# Computed binding of an antibody Fv to acyl carrier protein

The target is acyl carrier protein, and the binder is an antibody Fv with a heavy chain (HC) and a light chain (LC), each numbered sequentially as shown.

Target sequence: MNTRIRELLARHGALPVGVDSLADEADLYEAGLTSFASVQLMLALEEAFDIEFPDSLLNRKSFSSIAAISAAVASLRPEQQVA

Starting design: VH: EVQLVESGGGLIQPGGSLRLSCAASGLTFSSAIMSWVRQAPGKGLEWVSVILSFRKIGYADSVKGRFTISRDNSKNTLYLQMNSLRAEDTAVYYCARSDQLDPSWGQGTLVTVSS VL: DIQMTQSPSSLSASVGDRVTITCQASQDGYAFLNWYQQKPGKAPKLLIYDARSLQTGVPSRFSGSGSGTDFTFTISSLQPEDIATYYCQQLDIATFTFGQGTRLEIK

Predicted complex (target, then binder):
């Protein structure tokens, strides 16, 4: 999951730093994730994981770190996740 | 140069319907985040709706179920279908490109809902 | 929906004064915050995006700061052309709520 999230973040996040340099808990907005890029990332996540973010998760907090994104995606796919 | 031109406003009775159009030029329309914002006379700005993609749309609670935002990328045109209109929907309606890096607004079209 | 509360609702100041407008969100960490200027009879103009970033072509006397729930917009030295109504806007993924606005007049 986190590898795929990192790939999507690298493709859509428009970050000034390499995604490999970010810890899972690193604040993505401090790292340069803009409001526009977070929308593009959200749409890419929905497509890649075949999920639909509910309104309660369509907020800045849900996309604030790789760990936060992973938790949000996992909450929408609990029965499909096999480690 | 980005240009957004709204049309379709007018006077309508309560319960009626109108469709607003926004003709866009000077941008890559298919990838743009587009929205409708309204302003009642002498009042503040009120966000109405946003279209992020053909699959992801947001509405303000005050218009949910009555208004429908859509886009036709082949015509570079944004639409707002307004049904079950009420007096409180009276406002100037602005079409906006909602990207933070290049925000653009139309001149607005007036919708008056009155008996 | 998130509520955005601006203070003050109206303000009078003299040319050269430092002007401060605040905006408070009802929830922490919920939104990106933008600041708009609207002059009478005109469409709104974006001045500040993502709380503190100055939009291209906007004079440097305008600035923004804050995080979480508390945000501040500042005009460092008020100019006559700054007569306008100013709005904060929370920008979440699919919601774009405006504050009620602050009307700024020059004494």
């Amino acid at each position: 999951m986190n590898t795929r999230i990192r790939e999507l973040l690298a493709r859509h996040g428009a970050l000034p730093v390499g995604v490999d340099s970010l810890a899972d808990e690193a604040d993505l907005y401090e790292a340069g994730l803009t409001s526009f890029a977070s929308v593009q990332l959200m749409l890419a996540l929905e497509e890649a994981f075949d999920i639909e973010f509910p309104d309660s998760l369509l907020n800045r907090k849900s996309f604030s770190s790789i760990a936060a994104i992973s938790a949000a995606v996992a909450s929408l796919r609990p029965e499909q996740q096999v480690a | 140069e980005v240009q957004l031109v709204e049309s379709g406003g007018g006077l309508i009775q309560p319960g009626g319907s109108l469709r607003l159009s926004c003709a866009a030029s000077g941008l890559t329309f298919s990838s743009a985040i587009m929205s409708w914002v309204r302003q009642a006379p002498g009042k503040g700005l009120e966000w109405v709706s946003v279209i992020l993609s053909f699959r992801k749309i947001g509405y303000a609670d005050s218009v949910k179920g009555r208004f429908t935002i859509s886009r036709d990328n082949s015509k570079n045109t944004l639409y707002l279908q307004m049904n079950s209109l009420r007096a409180e929907d009276t406002a100037v309606y602005y079409c906006a490109r909602s990207d933070q890096l290049d925000p653009s607004w139309g001149q607005g079209t007036l919708v008056t809902v009155s008996s | 929906d998130i509520q955005m509360t601006q203070s003050p609702s109206s303000l009078s100041a003299s040319v050269g004064d430092r002007v401060t407008i605040t905006c408070q969100a009802s929830q922490d960490g919920y939104a990106f915050l933008n600041w708009y200027q609207q002059k009478p009879g005109k469409a709104p103009k974006l001045l500040i995006y993502d709380a503190r970033s100055l939009q291209t072509g906007v004079p440097s006397r305008f600035s923004g700061s804050g995080s979480g729930t508390d945000f501040t917009f500042t005009i460092s030295s008020l100019q006559p052309e700054d007569i306008a109504t100013y709005y904060c806007q929370q920008l979440d993924i699919a919601t774009f709520t405006f504050g009620q606005g602050t009307r700024l007049e020059i004494k």

All structures and binding outcomes here are computational estimates drawn from predicted interfaces; none has been measured.

## The Ser35 edge and the hydrophobic patch

The first variant has three changes: methionine in place of HC Leu52, phenylalanine in place of HC Gln100, and arginine in place of LC Asp50. Its binding is predicted to trail that of the working design, which stays as it was. In that design, HC Leu52 (CDR-H2) rests against target Val39, while HC Gln100 (CDR-H3) and LC Asp50 (CDR-L2) hydrogen-bond to target Ser35, and Gln100 also to Thr34. The replacements have no reliably modelled positions. Loss of polar partners for Ser35 may contribute, but the three changes cannot be separated.

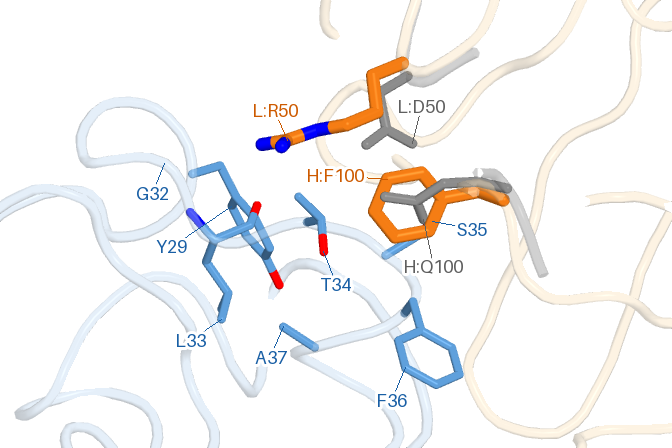
Phenylalanine at HC 100 and arginine at LC 50 (orange) over the earlier side chains (gray), laid onto the earlier design's pose, near target Thr34, Ser35 and Phe36 (blue). Throughout, dashed lines are the polar contacts of just the one model drawn; the text follows the consensus of the predictions, so the two can differ.

The next variant carries serine in place of LC Gly29, threonine in place of LC Asp50, and threonine in place of LC Ile93. In silico, its affinity declines relative to the working design, and none of the changes is kept. LC Ile93 (CDR-L3) lies against target Ser38, Leu58, Asn59 and Phe63; LC Asp50 hydrogen-bonds to Ser35; LC Gly29 (CDR-L1) makes only slight contact with Arg60 and Lys61. The new side chains again lack a dependable modelled placement. Threonine is more polar than isoleucine, which may suit the greasy part of this surface less well, though the decline belongs to the set.

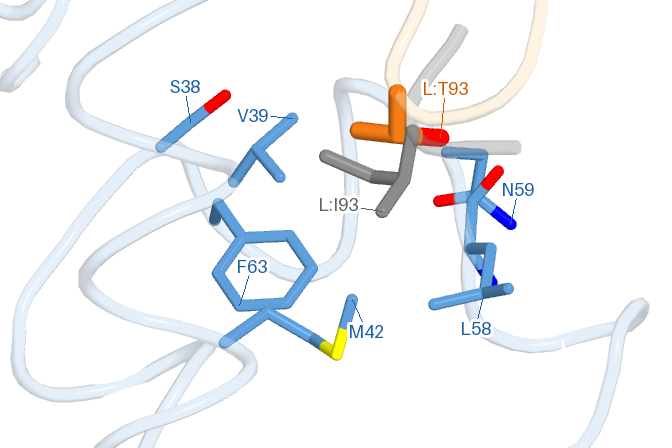
Threonine in place of LC Ile93, with target Ser38, Val39, Met42, Leu58, Asn59 and Phe63.

Arginine in place of HC Gly58 and phenylalanine in place of LC Ile93 come next. Introduced into this binder, the pair is predicted to be an improvement for binding, and both changes are carried forward. HC Gly58 (CDR-H2) has no steady target contact, whereas Arg58 forms a salt bridge with target Asp55. LC Phe93 keeps the contacts of isoleucine and adds Val39 and Met42. Elsewhere, HC Lys56 gains contact with Glu46 and HC Leu52 loses Val39. An added charge pair and a larger hydrophobic surface plausibly both help, but their shares are unknown.

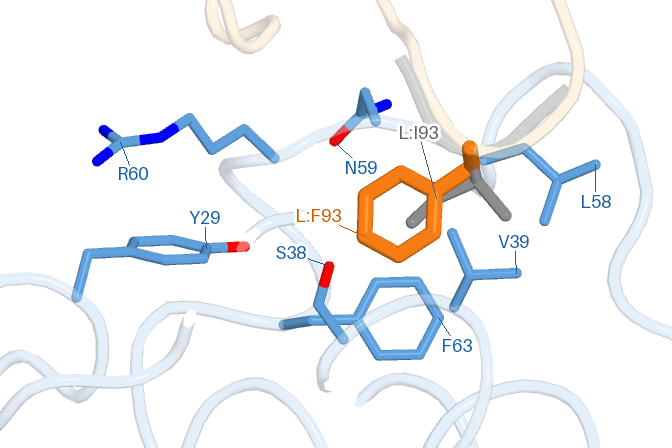
Phenylalanine in place of LC Ile93, with target Ser38, Val39, Leu58, Asn59 and Phe63.

## LC position 91 and its neighbors

A single change puts asparagine in place of LC Leu91, in CDR-L3. Binding by this variant is predicted to resemble that of the working design, and leucine is retained. Leu91 sits against target Ser35; asparagine touches it only lightly. The leucine contact is itself small, which may be why so little is lost.

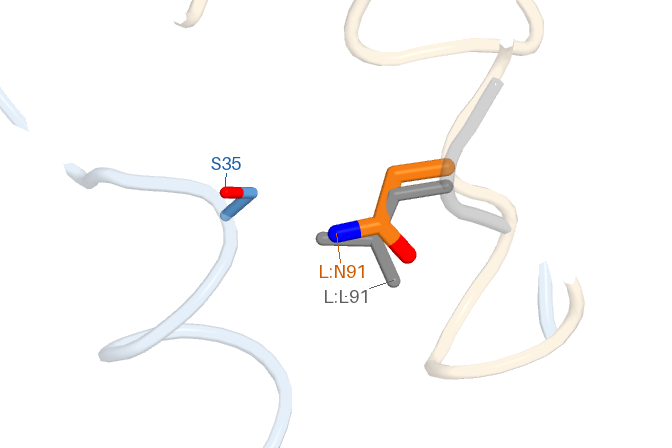
Asparagine in place of LC Leu91, beside target Ser35.

Three changes follow together: asparagine in place of HC Arg58, glutamic acid in place of LC Asp50, and alanine in place of LC Leu91. In silico, this variant's affinity declines relative to the working design, which is left unchanged. Asn58 loses the salt bridge with target Asp55, and Ala91 loses steady contact with Ser35. LC Glu50 keeps the hydrogen bonds to the side chain and backbone of Ser35 and also meets Thr34, so the contacts show no fault there. The missing charge pair is a likely contributor, though not an isolated one.

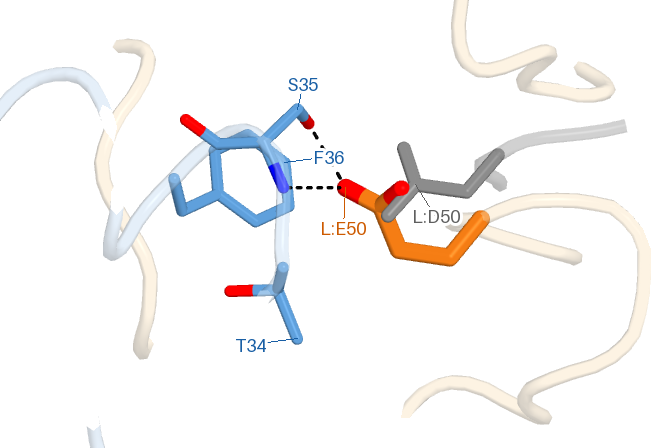
Glutamic acid in place of LC Asp50, near target Thr34, Ser35 and Phe36.

Phenylalanine in place of LC Leu91 is tried alone. Introduced into this binder, it is predicted to be an improvement for binding, and it joins the working design. Phe91 keeps the contact with target Ser35 and reaches Val39 as well, while LC Ala94 now meets Leu58. The larger aromatic side chain probably covers more hydrophobic surface, and here the gain can be assigned to one change.

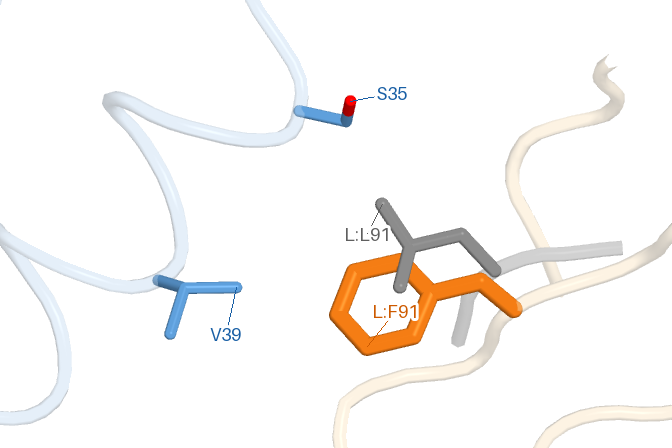
Phenylalanine in place of LC Leu91, with target Ser35 and Val39.

## CDR-H2 and the target's acidic residues

This variant combines glutamine in place of HC Lys56, tryptophan in place of LC Phe32, and threonine in place of LC Ala94. Its binding is predicted to surpass that of the working design, and all three changes are adopted. HC Lys56 (CDR-H2) has a salt bridge with target Glu46; Gln56 replaces it with a hydrogen bond, keeps the one to the backbone of Phe53, and gives up contacts with Met42 and Leu58. LC Trp32 (CDR-L1) keeps Tyr29, Ser35 and Arg60 and adds Ser38, while Thr94 still meets Leu58. HC Arg55 also gains a salt bridge with Asp50, and LC Tyr30 loses Asn59. The broader tryptophan surface may help, but the gain belongs to the combination.

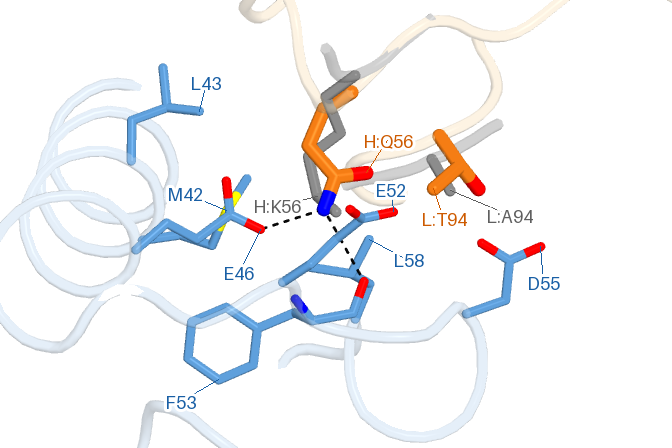
Glutamine in place of HC Lys56 and threonine in place of LC Ala94, with target Met42, Glu46, Phe53 and Leu58.

Next come lysine in place of HC Phe54, asparagine in place of HC Arg55, and leucine in place of LC Asp50. In silico, the triple variant's affinity falls far below that of the working design, and the earlier residues stay. HC Arg55 pairs with target Asp50 and hydrogen-bonds to the backbone of Glu46 and Ile51; Asn55 has only a contact with Glu52. LC Leu50 gives up the hydrogen bonds to Ser35 for a slight touch on Thr34. Position 54 has no steady contact either way. Lost charge and polar pairing at the other two positions plausibly account for much of the drop.

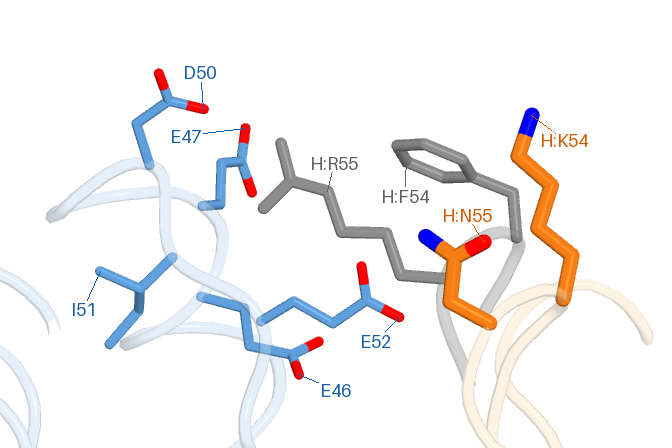
Asparagine in place of HC Arg55 and lysine in place of HC Phe54, near target Glu46, Asp50, Ile51 and Glu52.

Another variant has lysine in place of HC Arg55, isoleucine in place of HC Arg58, and leucine in place of LC Phe93. Introduced together into this binder, they are predicted to be a severe setback for binding, and none is kept. Lys55 retains the positive charge but shows only faint contact with target Glu52. Ile58 cannot pair with Asp55. Leu93 keeps Val39, Leu58 and Phe63 but loses Ser38, Met42 and Asn59. Weaker charge pairing and a smaller hydrophobic side chain may both contribute.

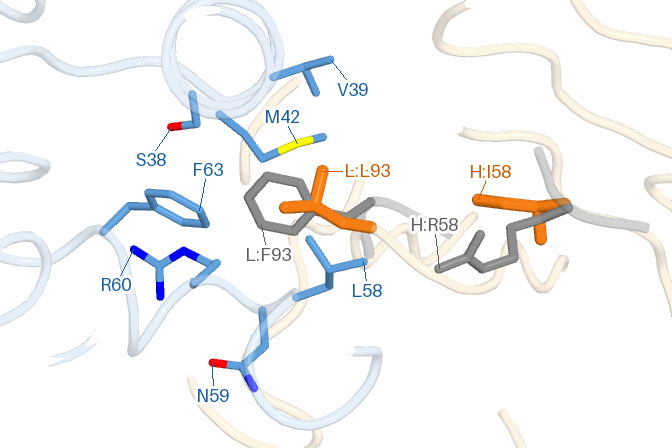
Leucine in place of LC Phe93 and isoleucine in place of HC Arg58, with target Val39, Met42, Leu58 and Phe63.

## CDR-L1, CDR-H3 and the Ser35 edge

Glycine in place of LC Tyr30, in CDR-L1, is a lone change. Binding by this variant is predicted to resemble that of the working design, which keeps tyrosine. Both residues make only marginal contact with target Arg60, so there is little interaction to lose.

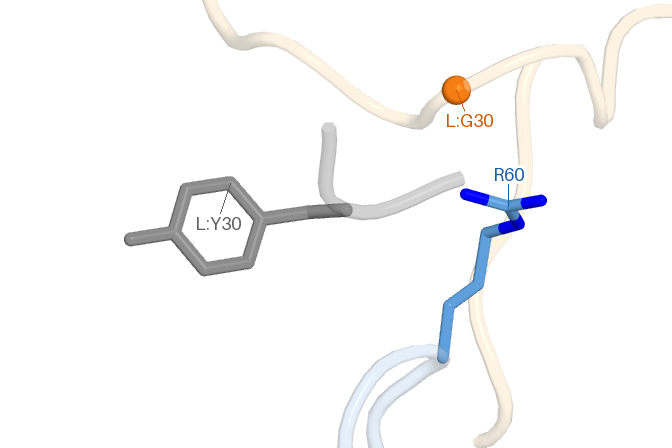
Glycine in place of LC Tyr30 beside target Arg60, with the old binder laid onto the new pose.

Tryptophan in place of HC Asp99, in CDR-H3, is also tested alone. In silico, this variant's affinity is on par with the working design, and aspartic acid remains. Asp99 only grazes target Phe36, whereas Trp99 lies against Ser35 and Val39. Yet HC Gln100 loses its contacts with Thr34, and HC Arg55 its hydrogen bond to the backbone of Glu46. These losses may offset the added aromatic contact.

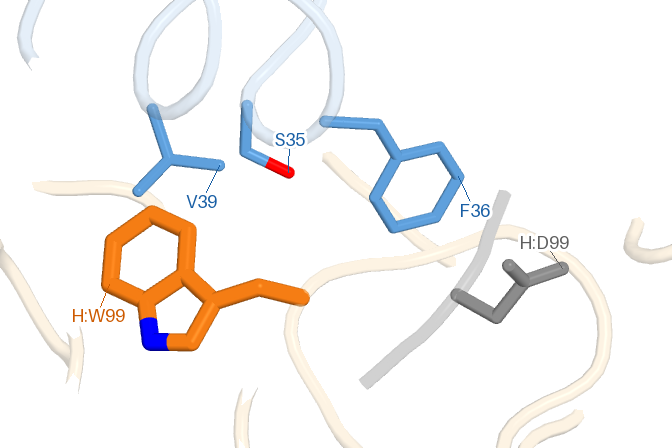
Tryptophan in place of HC Asp99 near target Ser35, Phe36 and Val39, with the old binder laid onto the new pose.

Tryptophan in place of LC Asp50 is the only change in the following variant. Introduced into this binder, it is predicted to be a severe setback for binding, and Asp50 stays. The aspartic acid hydrogen-bonds to the side chain and backbone of target Ser35; tryptophan exchanges this for contact with Thr34, and HC Gln100 loses Thr34. The missing polar interactions are the likeliest reason.

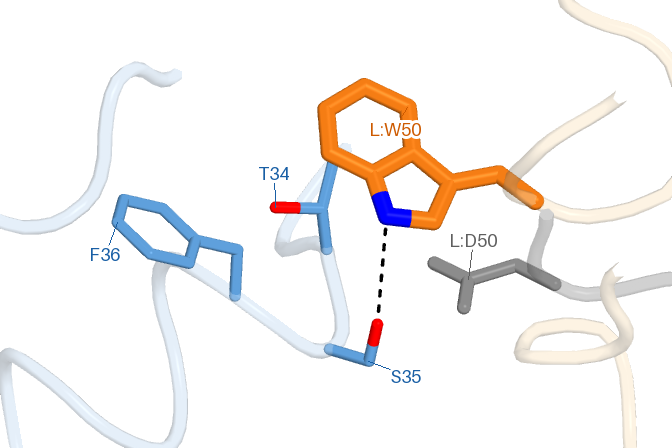
Tryptophan in place of LC Asp50, with target Thr34, Ser35 and Phe36.

Three changes are then combined: glutamic acid in place of HC Ser98, glutamic acid in place of HC Asp99, and isoleucine in place of LC Gly29. Binding by this variant is predicted to surpass that of the working design, and all three are carried forward. Contact with target Phe36 passes from position 98 to Glu99, and LC Ile29 lightly touches Arg60. HC Leu52 now meets Val39 and Leu43, while HC Arg55 loses its hydrogen bond to the backbone of Glu46. The contacts shift more than they grow, and do not clearly explain the gain.

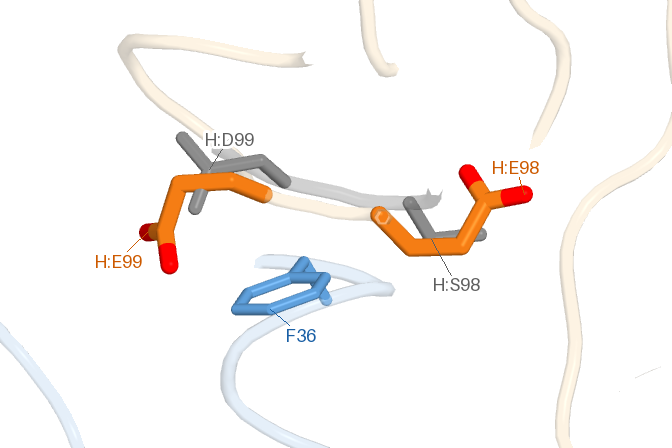
Glutamic acid in place of HC Asp99 and HC Ser98, near target Phe36.

## The aromatic light-chain contacts and CDR-H2

Glutamine in place of LC Trp32 is paired with serine in place of LC Phe93. In silico, this variant's affinity drops far below that of the working design, and both aromatics stay. Trp32 spans target Tyr29, Ser35, Ser38 and Arg60, but Gln32 only brushes Ser35. Ser93 keeps just faint contact with Val39, Met42 and Leu58. Losing two large aromatic surfaces is a probable cause, with the shares unresolved.

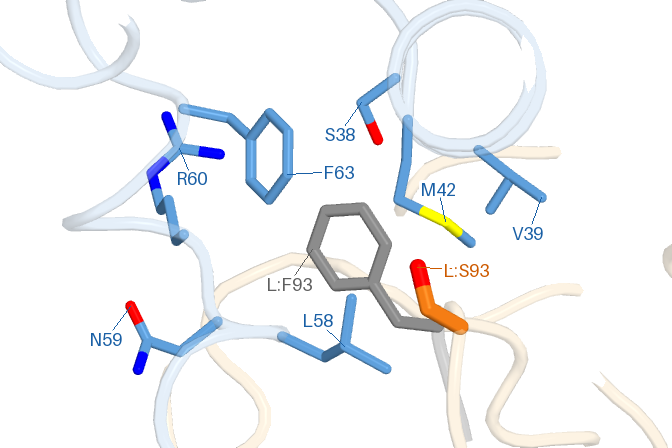
Serine in place of LC Phe93, with target Val39, Met42, Leu58, Asn59 and Phe63.

The next combination is lysine in place of HC Leu52, tyrosine in place of HC Arg58, and leucine in place of LC Tyr30. Introduced into this binder, it is predicted to be a severe setback for binding, and the working design stands. Lys52 still meets target Val39 and Leu43, and Leu30 still meets Tyr29 and Arg60. Tyr58, however, only skims Asp55 and Leu58, and HC Arg55 loses its salt bridge with Glu47. Lost charge pairing may therefore matter most, though the changes are not separated.

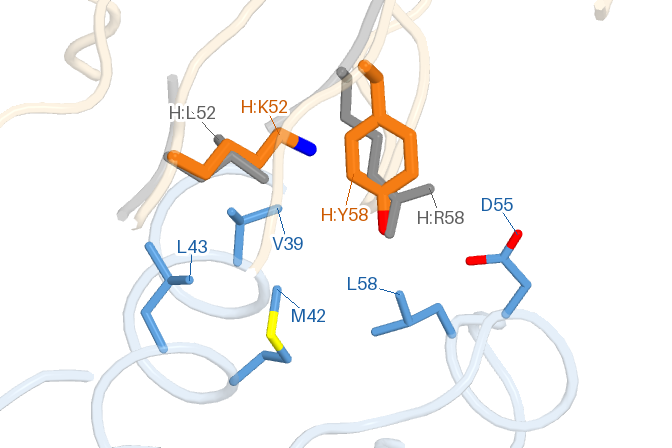
Lysine in place of HC Leu52 and tyrosine in place of HC Arg58, with target Val39, Leu43, Asp55 and Leu58.

The best design overall is thus the one carrying glutamic acid at HC 98 and 99 and isoleucine at LC 29, along with the changes kept earlier. Its predicted binding is far better than that of the starting design.

Final design: VH: EVQLVESGGGLIQPGGSLRLSCAASGLTFSSAIMSWVRQAPGKGLEWVSVILSFRQIRYADSVKGRFTISRDNSKNTLYLQMNSLRAEDTAVYYCAREEQLDPSWGQGTLVTVSS VL: DIQMTQSPSSLSASVGDRVTITCQASQDIYAWLNWYQQKPGKAPKLLIYDARSLQTGVPSRFSGSGSGTDFTFTISSLQPEDIATYYCQQFDFTTFTFGQGTRLEIK

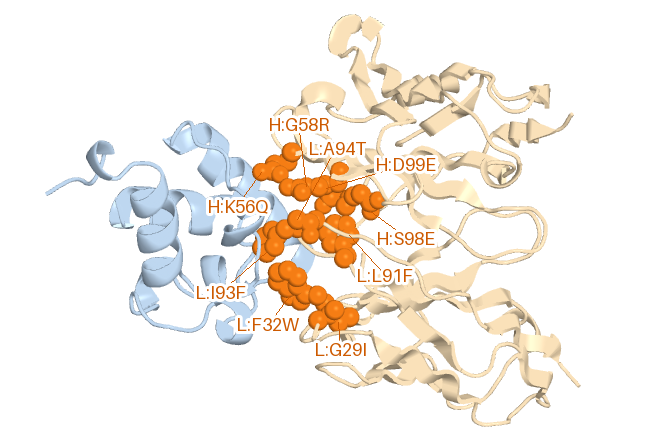
The whole final complex, with the target in pale blue, the binder in pale orange, and side chains that differ from the starting design as orange spheres.

## What this target wants from a binder

The predictions favor large aromatic side chains from the light chain over the target's hydrophobic patch. Phenylalanine at LC 93 meets Val39, Met42, Leu58 and Phe63; threonine, leucine and serine there all appear in weaker variants, though always with other changes. Phenylalanine at LC 91 has firmer support, having improved on leucine alone. Tryptophan at LC 32 is favored less certainly, since it was only tested in combinations.

Beside this patch, the acidic residues call for positive charge. Arginine at HC 58 pairs with Asp55, and arginine at HC 55 with Glu47 and Asp50. Every replacement tried for either arginine belongs to a weaker variant, including lysine at 55, but none was tested alone. Positive charge is not needed everywhere: glutamine at HC 56 serves within an improved combination.

At Ser35, the predictions favor a small acidic residue at LC 50. Tryptophan alone is strongly disfavored there, and no other replacement appears in an improved variant. LC 30 tolerates glycine, and HC 99 tolerates tryptophan, so these positions seem less demanding. What to avoid, above all, is trading the Ser35 hydrogen bonds for bulk, or shrinking the aromatic contacts and removing the arginines together.